What makes a better nanobody against nucleoside 2-deoxyribosyltransferase

A methionine lends its greasy side chain to the binding site on the target, nucleoside 2-deoxyribosyltransferase. Two alanines follow it along one helix, and a second helix mixes hydrophobic residues with acidic ones. The binder is a 114-residue nanobody. All structures and outcomes here are predictions from computed models, and none has been measured.

Target sequence: MRSIYLAGPDVFYPDGAQRLAAKADMVRAAGYLPIHAGVMAYPECDNRFATGCAISAVNELCLRGADILMANLTPLRGVGADTGTVFELAFMAALNRPIFGYTEDSRPHLQRIRDHYQADAMSDADGVLRSPDGLMVEHHDMTDNLMIDGAVSHRLGRILRPQFPDESPVDVFSRCLEIVIQKDDMVQRRLGKSYDTIPLPPANCP

Starting nanobody: QVQLQESGGGLVQAGGSLRLSCAASGSTSNIYLMGWYRQAPGKQREFVAISLGEVTRLAGSVKGRFTISRDNAKNTVYLQMNSLEPEDTAVYYCNVITTSGNYWGQGTQVTVSA

Predicted structure:
Amino acid sequence: MRSIYLAGPDVFYPDGAQRLAAKADMVRAAGYLPIHAGVMAYPECDNRFATGCAISAVNELCLRGADILMANLTPLRGVGADTGTVFELAFMAALNRPIFGYTEDSRPHLQRIRDHYQADAMSDADGVLRSPDGLMVEHHDMTDNLMIDGAVSHRLGRILRPQFPDESPVDVFSRCLEIVIQKDDMVQRRLGKSYDTIPLPPANCP
Amino acid sequence: QVQLQESGGGLVQAGGSLRLSCAASGSTSNIYLMGWYRQAPGKQREFVAISLGEVTRLAGSVKGRFTISRDNAKNTVYLQMNSLEPEDTAVYYCNVITTSGNYWGQGTQVTVSA
């Protein structure tokens, strides 16, 4: 039975356990094995730092054993995806496993930047798009940072956004799982390769 | 809540066919998944088939012999089982996931004789 690692900031929400359980039920009903924080036995060590490192180690072992990543890339504490989720995505990208993304934020990346600064990004004298603080704004018609959208796009997936601003989070997740099922034969072919090999990304443009 | 009514099980000879039905009633708005699991004596319950939106998935052991279909107007899922083998003998359970929860049918017996 193929496994799906459910990555995302869900655990940080007040109803995080309920959110993860609902997603896990759907994954299991579809005939996959869900792997998520709610089913992991995490050690408690002598201090908080040691405990955090042990949790990290358990999650890495679970990632090594996971066949598919489904990543909730909803922004957490800013305009970008949760850093822990991005780490887990990068980990699976290094193993060249299938990666599928979704977000509860309907906005493309540029709009997230505009909303964060409550101002438009403006081209400078050299034609570089900048936020009000002078930082460059990359704009490639993407959802998040190009390393995130790129990693997903190279590995069978895409980052699904809500089709309308208040589409339910479970509906967005359900549509992402639908894509995983649609690509089941491509997933199977990819999993037939060595997990320790890191292939070069395709050089072609979409 | 949601009530599930399964039907269509029975005894059939190897190479025969059966069609299982599962109708959902009650609080059936926003059904996400409808599908089938089975449990043979002394074995764990195993995945058979699922319908999610416009896609279906079948277990590898039943691909090419079984098909799953769904009538959303009737909130009913069907499992068409062709070329049945003795190894298909199990209790078949309907599974339905809605916005309100995860629901299981009572099971229907399928027995395939050699």

Residues are numbered sequentially along each chain, not by an antibody scheme. Every swap is in the binder, and each variant is made from and compared with the running best, initially the starting nanobody.

Variant 1. Does Y32N retain, exceed or fall short of the binding of the running best? Prediction: It falls far short. In CDR1, the binder's Tyr32 rests against target Met26, Val170, Asp171 and Ser174 and hydrogen-bonds to Asp171. With asparagine, no reliable binding mode emerges. The shorter side chain may be unable to span this patch.

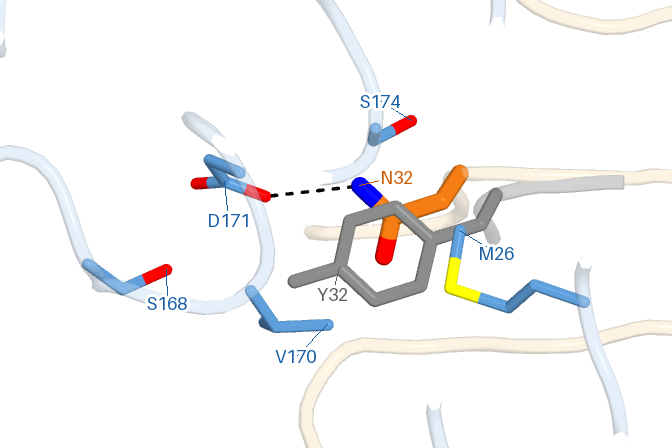
Y32N near target Met26, Val170, Asp171 and Ser174, with the old side chain gray, the new one orange and target residues blue. Here and below, any dashes link polar atoms that lie close in one sampled model; the text counts only contacts that most of the models share.

Variant 2. Is R57K+N102S worth synthesizing for tighter binding? Prediction: No, it probably binds far worse. Binder Arg57, in CDR2, hydrogen-bonds to the backbone of target Ala30 and Gly31 and to target Tyr32. It also forms a salt bridge with Asp184, despite the target's positive Arg2 nearby. In CDR3, binder Asn102 touches target Asp25. The variant cannot be placed with confidence. Lysine keeps the charge but offers fewer hydrogen-bonding options, a plausible cause, though either swap could be responsible.

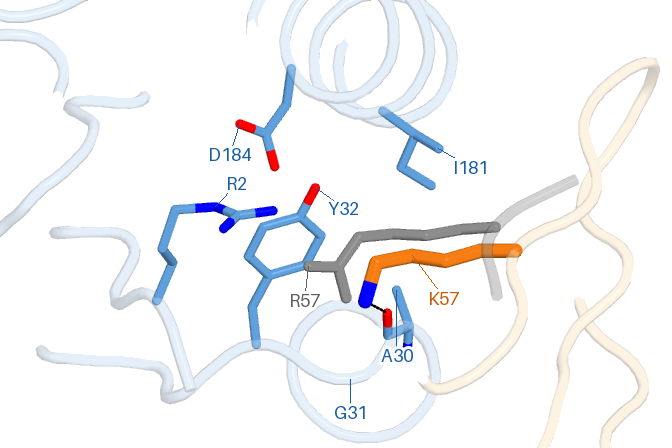
R57K with target Arg2, Ala30, Gly31, Tyr32 and Asp184.

Variant 3. Is L33M+G53R likely to hurt the interaction? Prediction: No, it should help, and this becomes the running best. Met33 in CDR1 keeps leucine's contacts with target Met26, Ala29 and Ala30 and also reaches Leu177. In CDR2, Gly53 only grazed target Glu178, whereas Arg53 forms a salt bridge with it, hydrogen-bonds to Ser174 and lies against Arg175. Added hydrophobic reach and a complementary charge could both contribute.

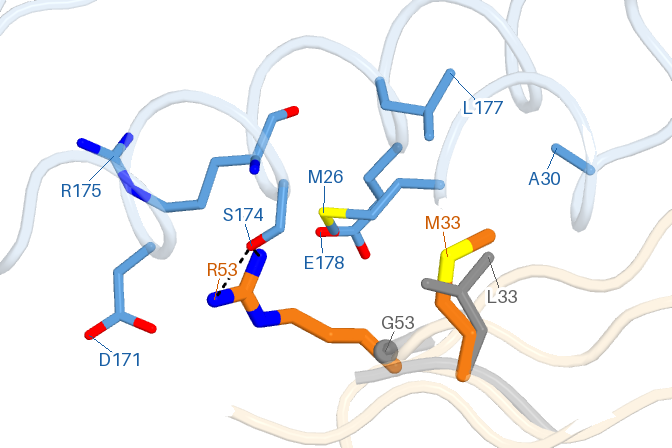
L33M+G53R with target Met26, Ala30, Ser174, Arg175, Leu177 and Glu178.

Variant 4. How does R57S compare with the running best in binding? Prediction: It falls far short. Serine has neither the length nor the charge to link the target's Ala30 and Gly31 backbone with Asp184, and the model finds no convincing pose. This lone swap suggests that binder Arg57 is an anchor.

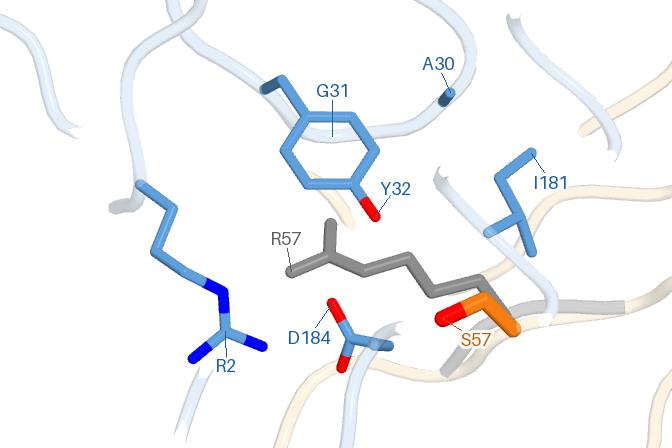
R57S overlaid on the earlier pose, with target Ala30, Gly31, Tyr32 and Asp184.

Variant 5. Would I50Y+T56F be worth making to tighten binding? Prediction: No, it probably binds much more weakly. In CDR2, Ile50 sits against target Ala29 and Ala30, while Thr56 just brushes Ile181. With two aromatic rings in their place, the pose becomes uncertain. Crowding against the alanines is plausible, but the swaps are not separated.

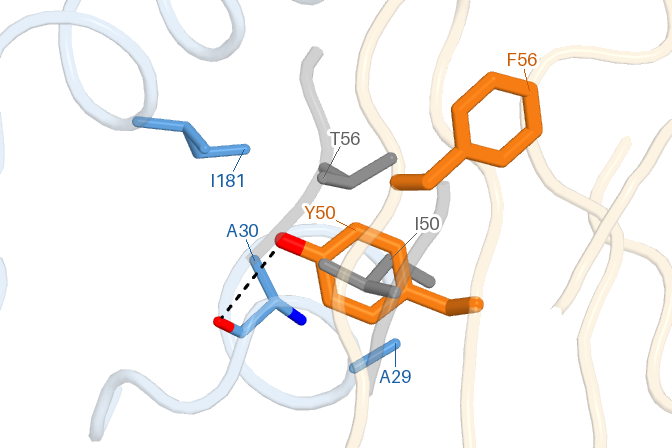
I50Y+T56F with target Ala29, Ala30 and Ile181.

Variant 6. Might E54H+V55N harm the interaction? Prediction: No, it probably stays the same, so neither swap is kept. In CDR2, Glu54 hardly meets target Glu178, and Val55 lies against Glu178, Ile181 and Gln182. His54 and Asn55 both hydrogen-bond to Glu178, but Asn55 leaves Ile181, and binder Arg53 loses its salt bridge and its bond to Ser174. The gains and losses may cancel.

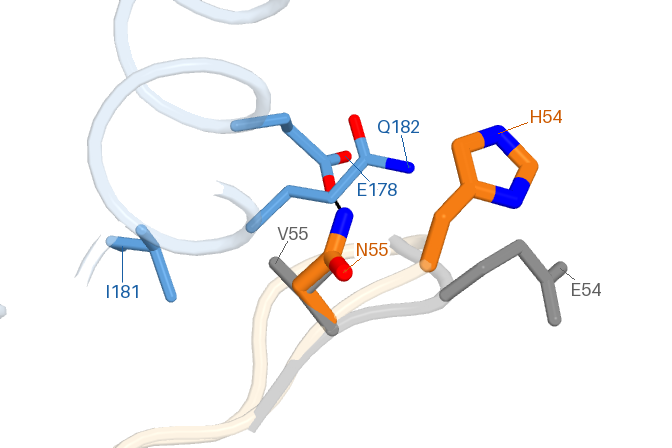
E54H+V55N with target Glu178, Ile181 and Gln182.

Variant 7. Does Y32R+I97V match, exceed or fall short of the running best in binding? Prediction: It exceeds it, and both swaps are carried forward. Binder Arg32 gives up tyrosine's contacts with target Val170 and Ser174, but keeps Met26 and forms a salt bridge with Asp171. In CDR3, Val97 touches target Met26, where isoleucine touched Asp25 and Ala29. Unlike asparagine, arginine offers length and positive charge, which may suit position 32, although the credit cannot be divided.

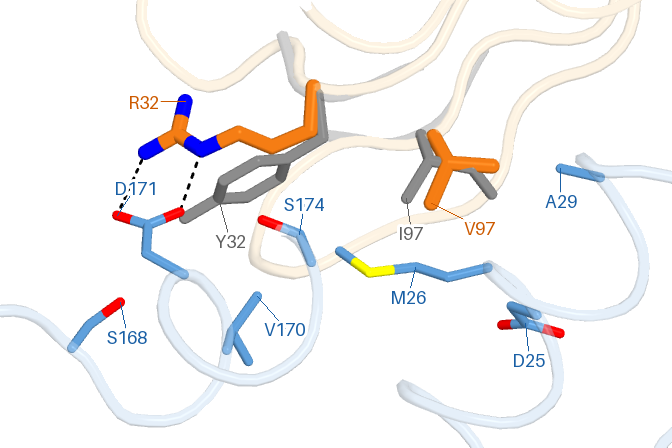
Y32R+I97V with target Asp25, Met26, Ala29 and Asp171.

Variant 8. If tighter binding is the goal, is V55N+R57G worth synthesizing? Prediction: No, it probably binds far worse. No dependable complex is found. Asn55 was tolerated alongside His54, so suspicion falls on Gly57, which has no side chain to reach the target's backbone or Asp184.

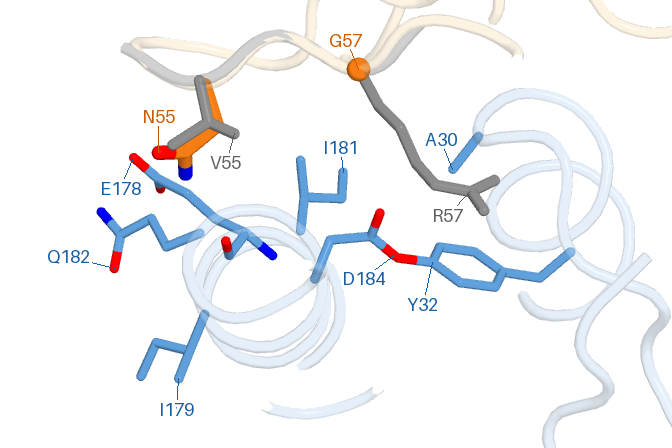
V55N+R57G overlaid on the earlier pose, with target Ala30, Tyr32, Glu178, Ile181 and Asp184.

Variant 9. Is R53Y+V97L likely to weaken the interaction? Prediction: No, it looks about the same, and the running best stands. Tyr53 gives up arginine's salt bridges, here to target Asp171 and Glu178, but keeps the Ser174 hydrogen bond and lies along Ser174, Arg175 and Glu178. Leu97 adds target Asp25 and Ala29 to Met26, while binder Arg32 loses Met26 and Asn102 loses Asp25. Packing may be standing in for charge.

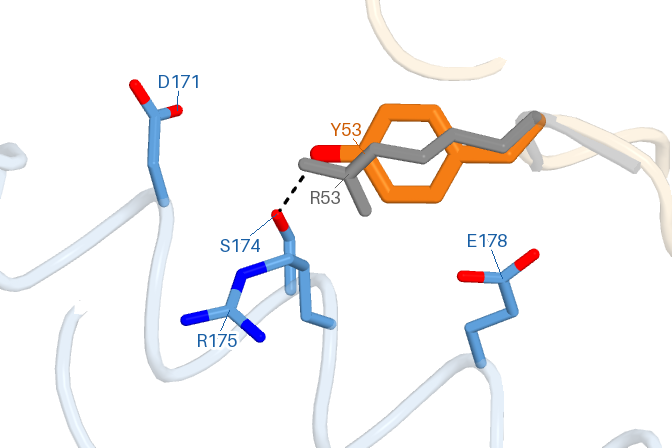
R53Y with target Asp171, Ser174, Arg175 and Glu178.

Variant 10. Does V55W retain, exceed or fall short of the running best's binding? Prediction: It falls short. Tryptophan keeps valine's contacts with target Glu178 and Gln182 but loses Ile181. The tolerated Asn55 also lost that contact, so the ring's bulk may be the greater problem.

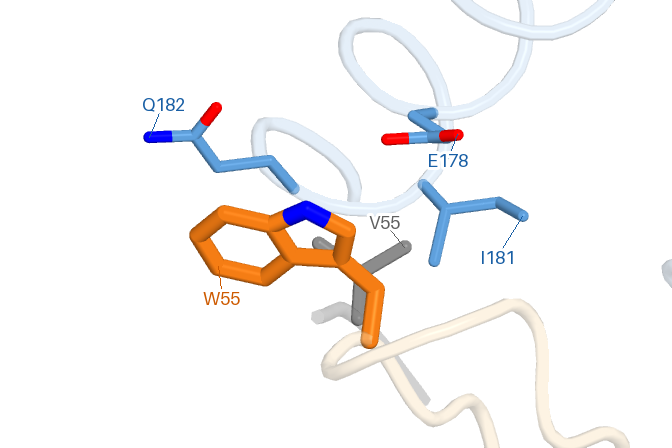
V55W with target Glu178, Ile181 and Gln182.

Variant 11. Is M33I worth making for a tighter complex? Prediction: No, it probably binds far worse. Binder Met33 nestles among target Met26, Ala29, Ala30 and Leu177, whereas the isoleucine variant has no trustworthy pose. Leucine and methionine both fit, so isoleucine's branch next to the backbone may be the wrong shape.

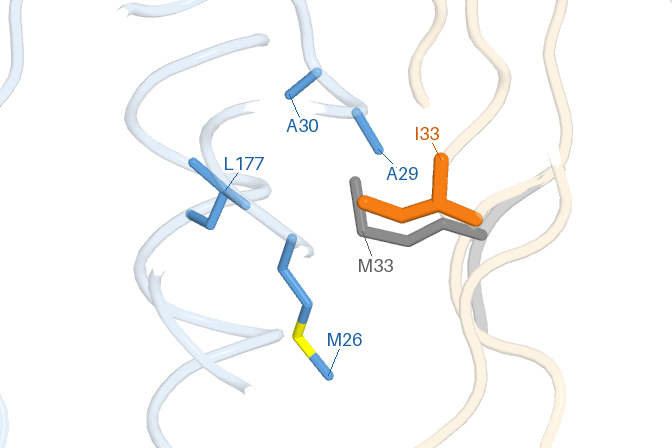
M33I with target Met26, Ala29, Ala30 and Leu177.

Variant 12. Could R57Y hurt the interaction? Prediction: Yes, it likely hurts badly. Again the binder cannot be placed reliably. Tyrosine is large and can hydrogen-bond, but it apparently cannot replace arginine's combination of bonds to the target backbone and a salt bridge to Asp184.

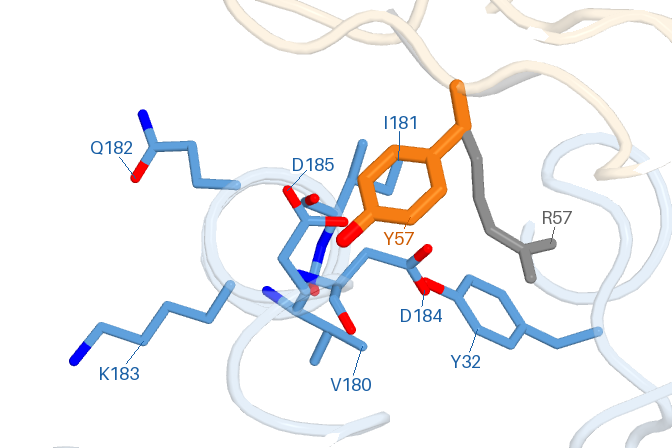
R57Y overlaid on the earlier pose, with target Tyr32, Ile181 and Asp184.

Variant 13. Where does E54Q+V55M stand in binding against the running best? Prediction: It falls short. Gln54 gains a backbone hydrogen bond with target Glu178, and Met55 keeps valine's contacts with Glu178, Ile181 and Gln182. These contacts do not explain the decline.

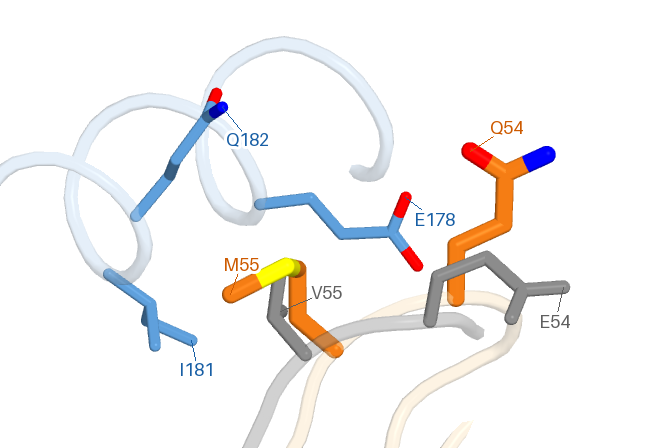
E54Q+V55M with target Glu178, Ile181 and Gln182.

Variant 14. Is I50K worth synthesizing to strengthen binding? Prediction: No, it probably binds far worse. Lys50 leaves target Ala29 and Ala30 for a hydrogen bond with Ser174 and a salt bridge with Glu178. The pose shifts, and binder Met33, Phe47 and Arg57 all lose their hold on Ala30. The new salt bridge seems a poor exchange for a snug fit over the alanines.

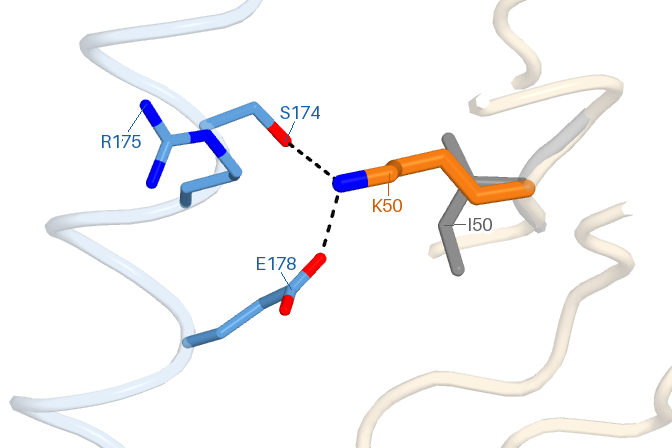
I50K with target Ser174, Arg175 and Glu178, the old binder overlaid on the new pose.

Variant 15. Is V55L likely to damage the interaction? Prediction: No, it probably stays the same, so valine remains. Leucine keeps target Glu178 and Gln182 but loses Ile181, which binder Arg57 picks up. Elsewhere, binder Leu52 loses target Leu177, while Tyr37 gains packing with Arg28 and Asn102 a hydrogen bond to Asp25. These small changes appear to balance.

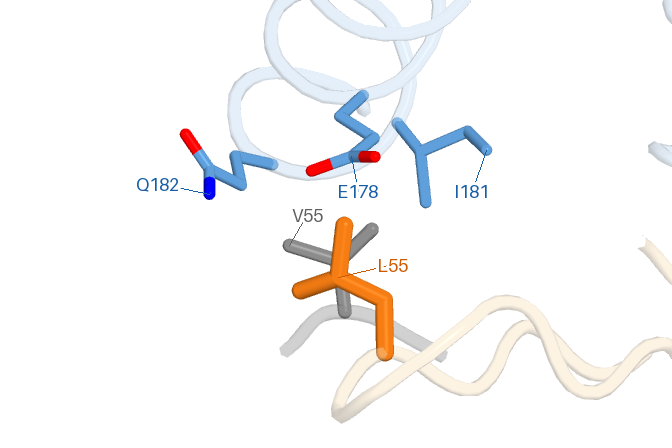
V55L with target Glu178, Ile181 and Gln182.

Variant 16. Does L52F keep, exceed or fall short of the running best's binding? Prediction: It exceeds it and becomes the running best. In CDR2, Phe52 keeps leucine's contacts with target Leu177, Glu178 and Ile181 and adds Met26 and Ser174. Binder Glu54 also gains a backbone hydrogen bond with Glu178. The broad ring probably fills space between the two helices, and here a single swap earns the credit.

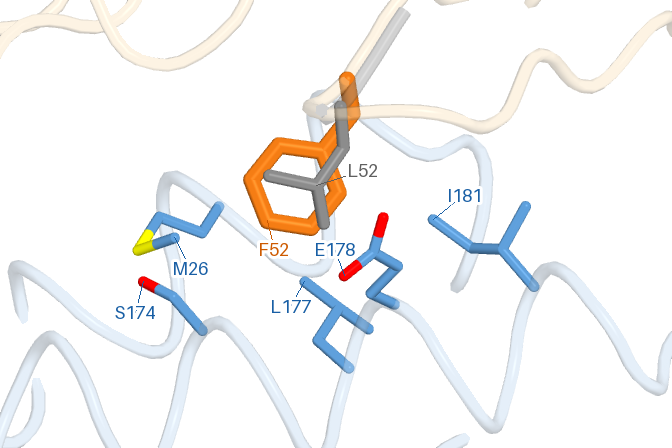
L52F with target Met26, Ser174, Leu177, Glu178 and Ile181.

Variant 17. Would I50L+T56I be worth synthesizing for tighter binding? Prediction: No, it probably binds worse. Leu50 keeps target Ala30 but loses Ala29, and Ile56, like threonine, only skims Ile181. Binder Arg57 also loses its packing against Asp184. A poorer fit over the alanines is a likely cause, though neither swap is tested alone.

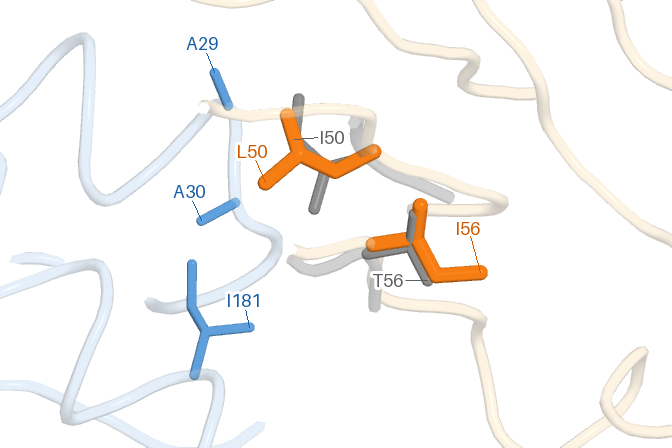
I50L+T56I with target Ala29, Ala30 and Ile181.

The overall best is variant 16, which carries Y32R+L33M+L52F+G53R+I97V. It has a confidently modelled interface and is predicted to bind far better than the starting nanobody.

Final sequence: QVQLQESGGGLVQAGGSLRLSCAASGSTSNIRMMGWYRQAPGKQREFVAISFREVTRLAGSVKGRFTISRDNAKNTVYLQMNSLEPEDTAVYYCNVVTTSGNYWGQGTQVTVSA

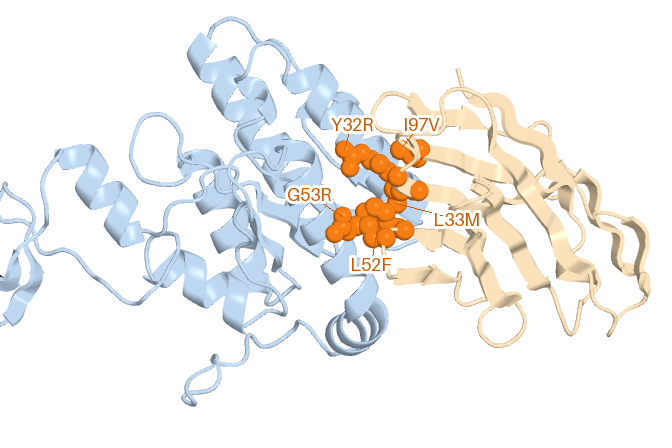
The final complex, with the target pale blue, the binder pale orange and the side chains that differ from the start as orange spheres.

The predictions favor a closely fitted hydrophobic center on the binder. Met33 and Ile50 cover target Ala29 and Ala30, Met33 also meets Met26, and aromatic Phe52 spans Met26, Leu177 and Ile181. Compact Val55 suits the edge by target Gln182.

Around that center, they favor long, positive side chains facing the target's acids. Binder Arg57, which pairs with Asp184 and bonds to the backbone of Ala30 and Gly31, has no successful substitute among those tried. Arg32 pairs with target Asp171 and Arg53 with Glu178, although tyrosine appears workable at both binder positions.

The models argue against replacing Arg57, and against asparagine at 32, isoleucine at 33, lysine at 50 and tryptophan at 55. A new polar bond is unlikely to pay if it disturbs the fit over the target's two alanines.